The target is a YlbF family regulator from Phascolarctobacterium.

Target sequence: MNVYDCANELAKALKESHEFKKLQEARVVLKKDAQAEELANDFIKLSSEIELAKYQKQEVDKEKEEKLQKLSSLLSLNPTAMEYLHAFMRFQMMMADITKTINDVVKEAVGE

Starting nanobody, numbered sequentially like the target: QVQLQESGGGLVQPGGSLRLSCAASGFTFSRYFMYWVRQAPEKGLEWVSTIFPNGGFSYYKDSVKGRFTVSRDNAKNTLYLQMNSLKPEDAAQYYCAREDDYGSAGSYGEYRGQGTQVTVSS

Every structure and outcome here comes from computed models of the complex, not from measurements.

## Mutant 1: Y102W+G103K

Problem: The starting binder, our initial baseline, has no reliably placed contacts. What happens when Y102W+G103K adds bulk and positive charge to its CDR3 loop?

Solution: The ranking hardly moves, so the baseline stays. W102 rests against target H18 and K103 grazes target K22, apparently too little to anchor the binder.

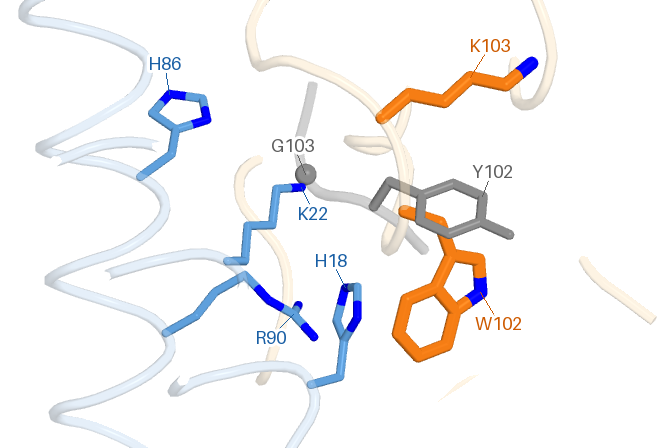
Y102W+G103K, with old side chains in gray, new ones in orange, and target H18, K22, H86 and R90 in blue. In every panel, a dashed line is a polar contact in that particular model; the text goes by what most predictions agree on, which may be fewer bonds.

## Mutant 2: F33T+P53I

Problem: Neither F33 in CDR1 nor P53 in CDR2 has dependable contacts in the baseline. How does F33T+P53I, which gives both branched side chains, compare?

Solution: It ranks lower and is dropped. The binder's placement remains uncertain, so contacts cannot explain why.

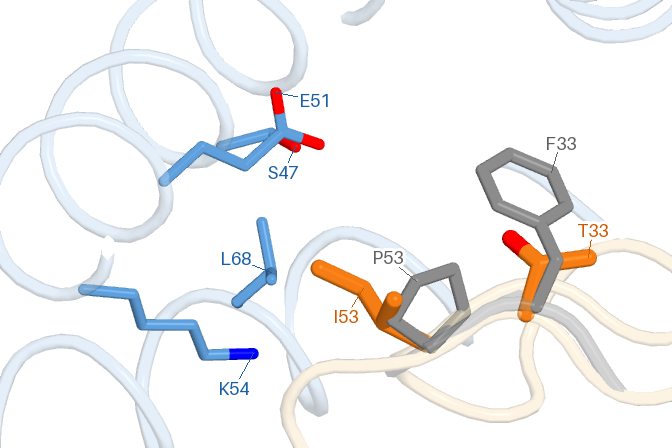
F33T+P53I, with the old binder laid onto the new pose beside target S47, E51, K54 and L68.

## Mutant 3: G106F

Problem: G106 in CDR3 has no side chain and no established partner. What does adding an aromatic ring with G106F do?

Solution: The mutant comes out far ahead in the prediction and becomes the baseline. F106 lies against target P79, M82 and E83. Proline and methionine offer a nonpolar surface, and covering it probably helps the binder settle into a defined position.

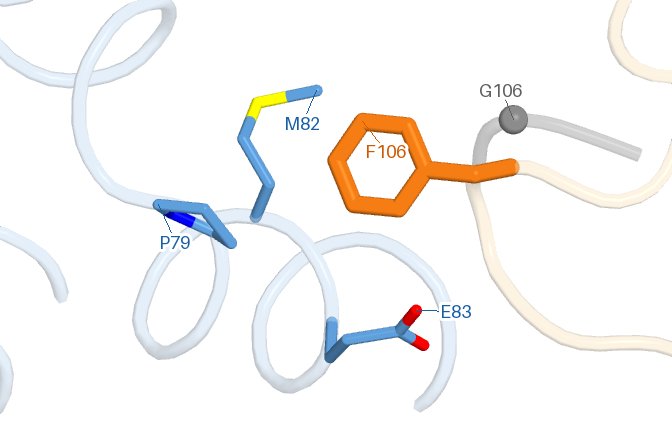
G106F beside target P79, M82 and E83.

## Mutant 4: F33S

Problem: In the new baseline, binder F33 sits against target H86, M89 and R90. What if F33S swaps its ring for a small polar group?

Solution: It ranks far lower, and the model no longer places the binder reliably. This lone substitution suggests that the ring is a major support, spanning neighboring turns of a target helix as serine cannot.

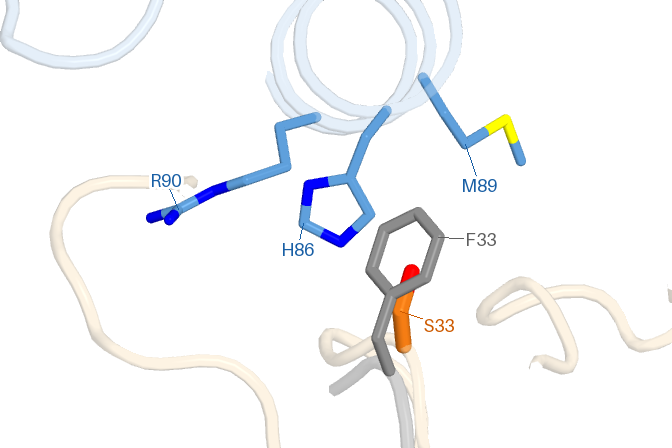
F33S with target H86, M89 and R90.

## Mutant 5: F33D+E99S

Problem: E99 in CDR3 hydrogen-bonds to target H86 and forms a salt bridge with R90, both also touched by binder F33. How does F33D+E99S fare?

Solution: The pair falls behind the baseline. D33 touches and hydrogen-bonds to target H86 but misses M89 and R90, while S99 has no consistent partner. The relocated acid seems unable to replace both ring and salt bridge.

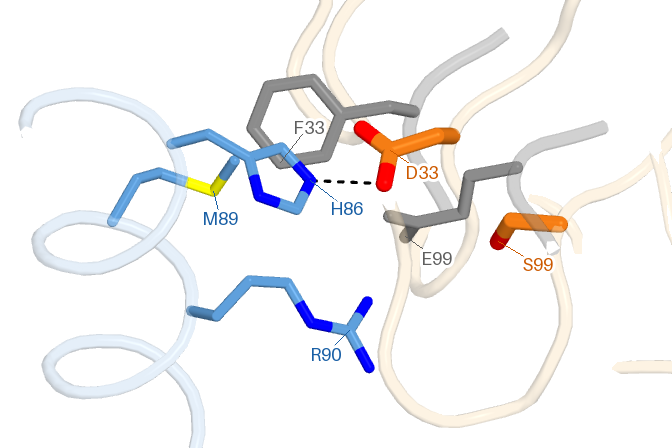
F33D+E99S near target H86, M89 and R90.

## Mutant 6: Y102G+A105P

Problem: In CDR3, Y102 leans on target H18, while A105 touches target E83 and H86 and hydrogen-bonds to E83 through its backbone. Where does Y102G+A105P rank?

Solution: It lands below the baseline. G102 only brushes target H18 and K22. P105 adds contact with target M82 but loses the hydrogen bond. Either substitution could contribute to the decline.

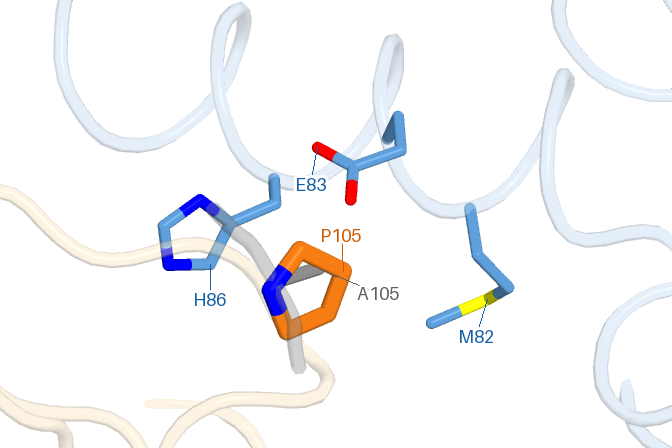
A105P, one of the two substitutions, with target M82, E83 and H86.

## Mutant 7: A105P

Problem: What does A105P do alone, replacing the alanine bonded to target E83 while leaving binder Y102 intact?

Solution: This also ranks lower. Proline again reaches target M82, but it has no backbone NH to donate to E83, a likely reason for the setback. Binder F33 also slips off target M89 and R90.

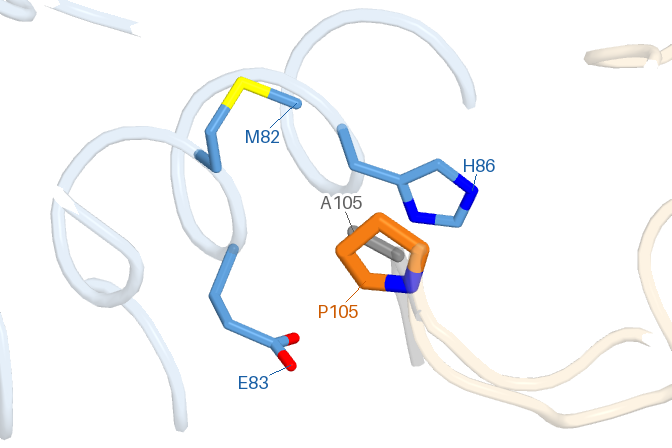
A105P alone, beside target M82, E83 and H86.

## Mutant 8: F33Q+Y102F

Problem: F33Q+Y102F puts an amide where the binder meets target H86, M89 and R90, and removes a hydroxyl beside target H18. What is the result?

Solution: The mutant comes out far behind, with no trustworthy binding position. F33Q is the likelier cause given the F33S result, though this pair does not separate the effects.

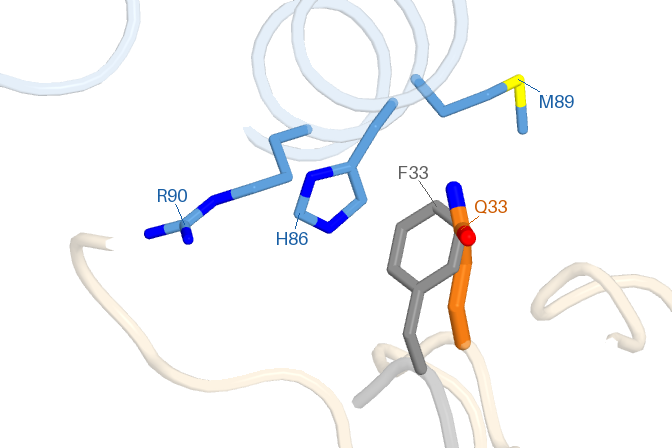
The F33Q substitution with target H86, M89 and R90.

## Mutant 9: F33D+F106R

Problem: Binder F33 covers target H86, M89 and R90, and binder F106 covers target P79, M82 and E83. What if F33D+F106R makes both charged?

Solution: The ranking drops steeply and the placement becomes uncertain. Although the charges look complementary to target R90 and E83, both patches include methionine, which probably favors a nonpolar partner.

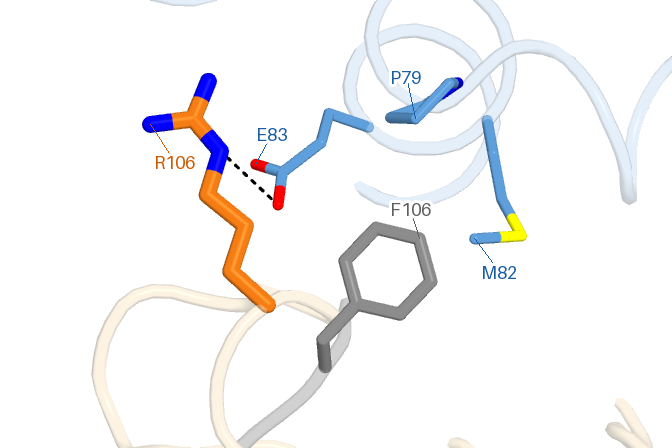
The F106R substitution with target P79, M82 and E83.

## Mutant 10: Y102N

Problem: The ring of binder Y102 rests on target H18. How does Y102N, with its smaller amide, compare?

Solution: It is roughly level with the baseline, which keeps Y102. The backbone of N102 hydrogen-bonds to target H18 and K22, and that of binder G103 to target H86. These bonds may offset the lost ring contact.

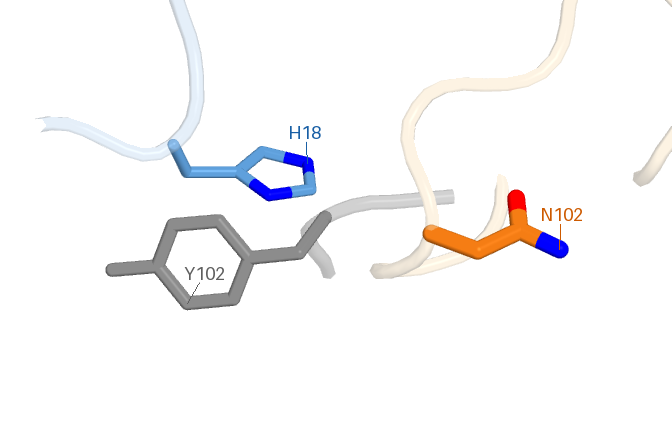
Y102N next to target H18.

## Mutant 11: E99W+F106Y

Problem: E99W+F106Y replaces the acid bonded to target H86 and R90 and adds a hydroxyl to the ring on target P79, M82 and E83. Which way does the prediction move?

Solution: It ranks much lower, and the binder has no dependable placement. Tryptophan cannot form the salt bridge, and the hydroxyl may suit its patch poorly, but neither effect is isolated.

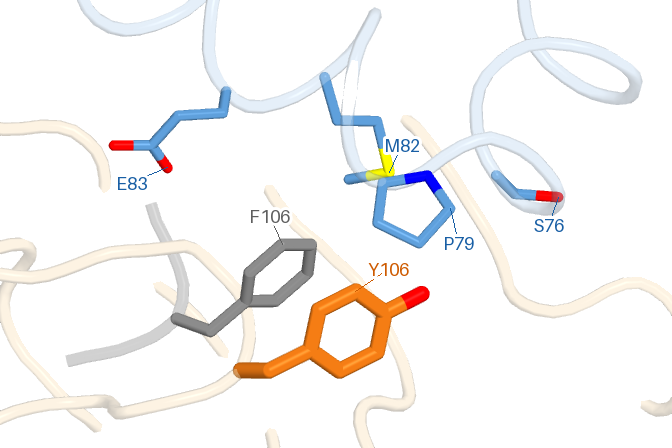
The F106Y substitution with target S76, P79, M82 and E83.

## Mutant 12: E99D

Problem: Binder E99 reaches target H86 and R90. What happens when E99D keeps the charge but shortens the side chain by one carbon?

Solution: Aspartate comes out behind, despite retaining the hydrogen bond and salt bridge. Elsewhere, binder R31 loses its backbone bond to target R90, and binder Y59 and K65 lose packing against target L75 and S73, respectively. The shorter reach may shift the whole binder.

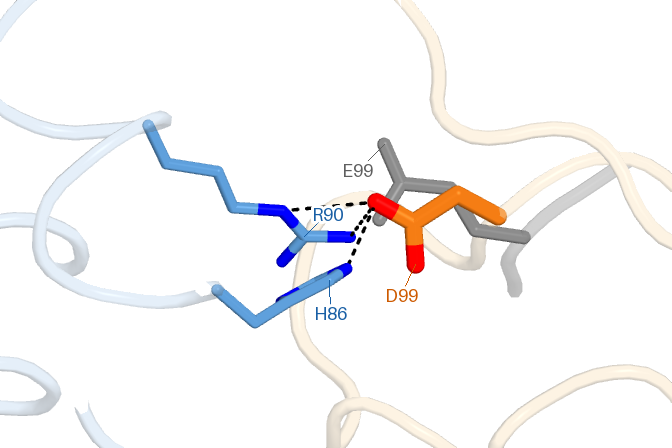
E99D with target H86 and R90.

## Mutant 13: Y35N

Problem: Y35 in CDR1 only grazes target H86. What is the effect of shrinking it with Y35N?

Solution: The mutant ranks lower. N35 makes no lasting contact, binder F33 leaves target M89 and R90, and binder R31 loses its bond to target R90, although CDR2 gains contacts. Tyrosine may help indirectly by positioning its neighbors.

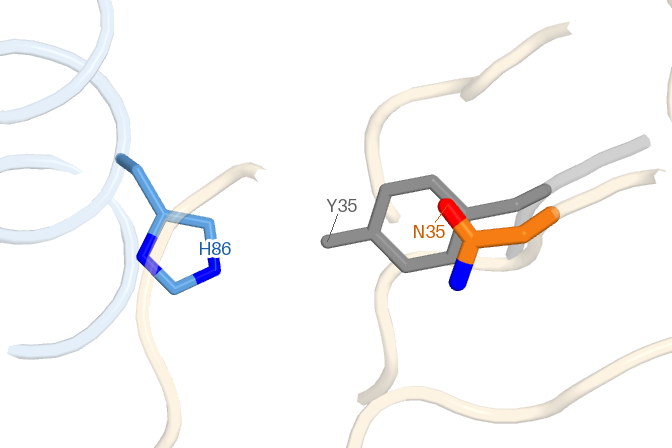
Y35N near target H86.

## Mutant 14: Y59R

Problem: Y59 in CDR2 nestles among target S72, L75, S76, M82 and L85. How does Y59R, with its long, charged side chain, fare?

Solution: It falls far behind, and the model cannot place the binder with confidence. This patch is rich in nonpolar side chains and offers no acid, so burying a positive charge there is probably costly.

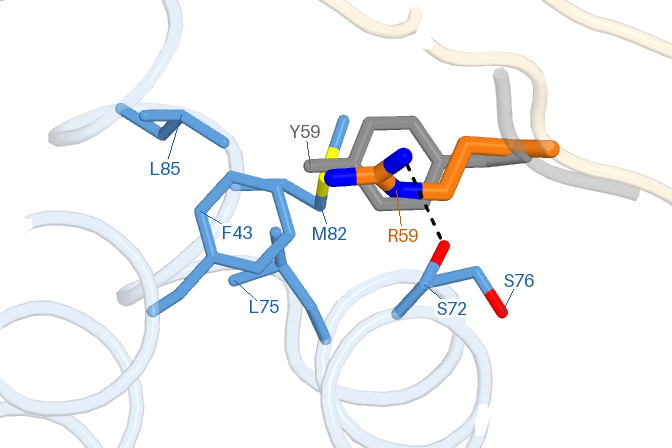
Y59R among target F43, S72, L75, S76, M82 and L85.

## Mutant 15: F33V+Y35F

Problem: Binder F33 spans target H86, M89 and R90, while binder Y35 skims H86. What does the nonpolar combination F33V+Y35F do?

Solution: It ranks below the baseline. V33 reaches only target H86, and F35 has no stable partner. Being hydrophobic seems insufficient at position 33, though the lost hydroxyl at 35 may also matter.

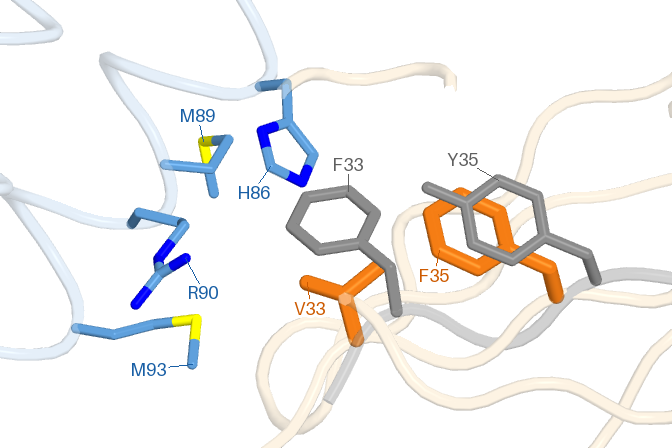
F33V+Y35F with target H86, M89, R90 and M93.

## Mutant 16: G56F+Y59F

Problem: In CDR2, G56 has no regular contact, while Y59 meets target S72, L75, S76, M82 and L85. What if G56F+Y59F puts phenylalanine at both?

Solution: The pair ranks higher and joins G106F in the baseline. F56 lies against target E51, K54 and Y55, while F59 keeps tyrosine's partners and adds target F43. Binder N54 also gains a hydrogen bond to target E51, though binder F106 leaves target P79. Covering fresh surface and better matching a nonpolar patch could both contribute.

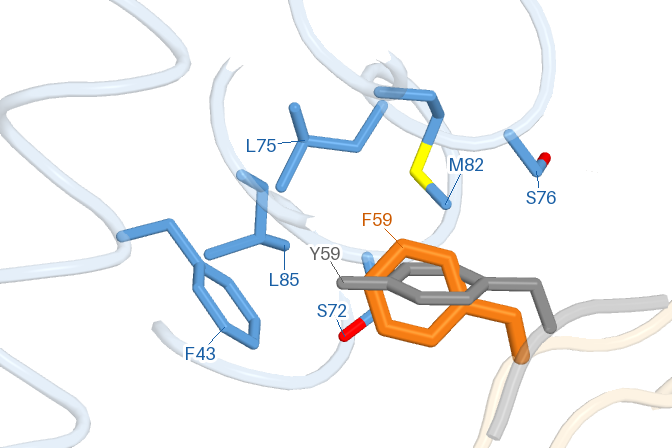
The Y59F substitution among target F43, S72, L75, S76, M82 and L85.

## Mutant 17: Y35N+Y102F

Problem: Binder Y35 still skims target H86, and binder Y102 rests on target H18. How does Y35N+Y102F compare with the updated baseline?

Solution: It comes out behind in the prediction. F102 keeps its contact, but N35 finds no steady partner and binder F57 leaves target F43. Y35N is the stronger suspect, since it also ranks lower alone.

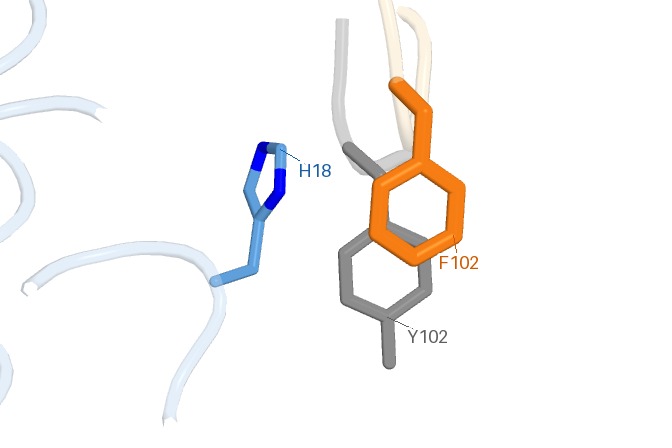
The Y102F substitution beside target H18.

## Mutant 18: F33W+F52N

Problem: Binder F33 now touches target H86 and M89, and F52 in CDR2 touches target F43, L85 and M89. What happens when F33W+F52N enlarges one ring and removes the other?

Solution: The mutant comes out ahead and becomes the baseline. W33 keeps both partners and extends to target M82, while N52 only brushes target M89. Binder F57 gains contact with that methionine, and binder S104 hydrogen-bonds to target K22. The smaller N52 may make room for tryptophan, but neither substitution is tested alone.

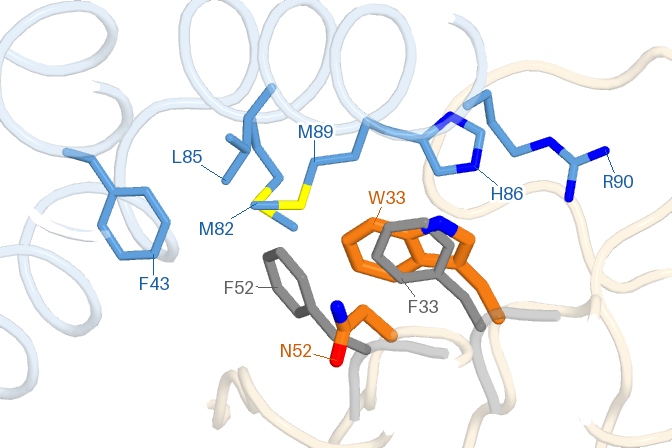
F33W+F52N with target F43, M82, L85, H86, M89 and R90.

## Mutant 19: Y32E+A105S

Problem: Y32 in CDR1 has no consistent partner, while binder A105 sits against target E83 and H86, its backbone bonded to E83. Where does Y32E+A105S land?

Solution: It ranks far lower. E32 just reaches target R90, and S105 hydrogen-bonds to target E83 but stays packed only against H86. The binder also loses the W33 contact with target M82, the N54 bond to target E51 and the Y102 contact with target H18. Losses across all three loops suggest a broad shift, which either substitution might cause.

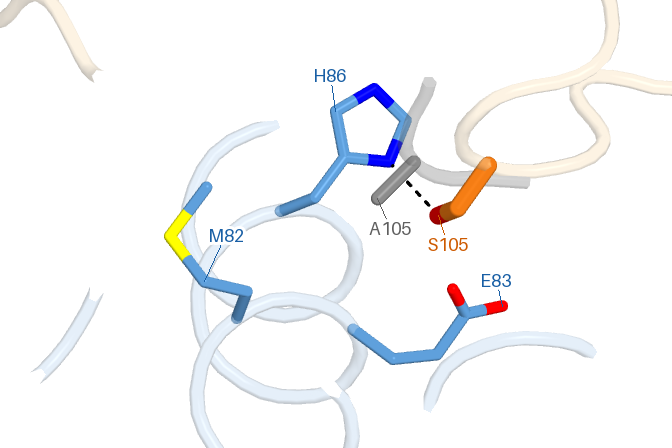
The A105S substitution with target M82, E83 and H86.

## What the predictions favor

The best design overall is mutant 18, carrying F33W+F52N+G56F+Y59F+G106F. It ranks far above the start and has a confidently predicted interface.

Final sequence: QVQLQESGGGLVQPGGSLRLSCAASGFTFSRYWMYWVRQAPEKGLEWVSTINPNGFFSFYKDSVKGRFTVSRDNAKNTLYLQMNSLKPEDAAQYYCAREDDYGSAFSYGEYRGQGTQVTVSS

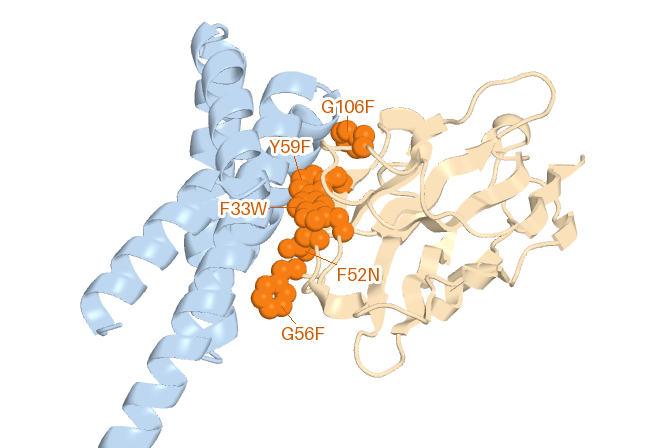
The final complex, with the target in pale blue, the binder in pale orange and side chains that differ from the start as orange spheres.

The predictions favor aromatic side chains spread across the target's helices. On the binder, that means a large ring at 33 against target M82, H86 and M89, and phenylalanine at 106 against M82. In CDR2, F59 occupies the nonpolar patch around target F43, L75 and L85, F57 contacts target F43, L68 and M89, and F56 covers target E51, K54 and Y55. The evidence supports binder F56 with F59, and W33 with N52, only as pairs.

Among polar contacts, the models prefer glutamate to aspartate at binder position 99, facing target H86 and R90, and alanine at 105, its backbone bonded to target E83. Binder Y35 is worth keeping despite its light contact, while position 102 tolerates some variety. The changes to avoid are small or polar residues at 33, arginine at 59, asparagine at 35 and proline at 105.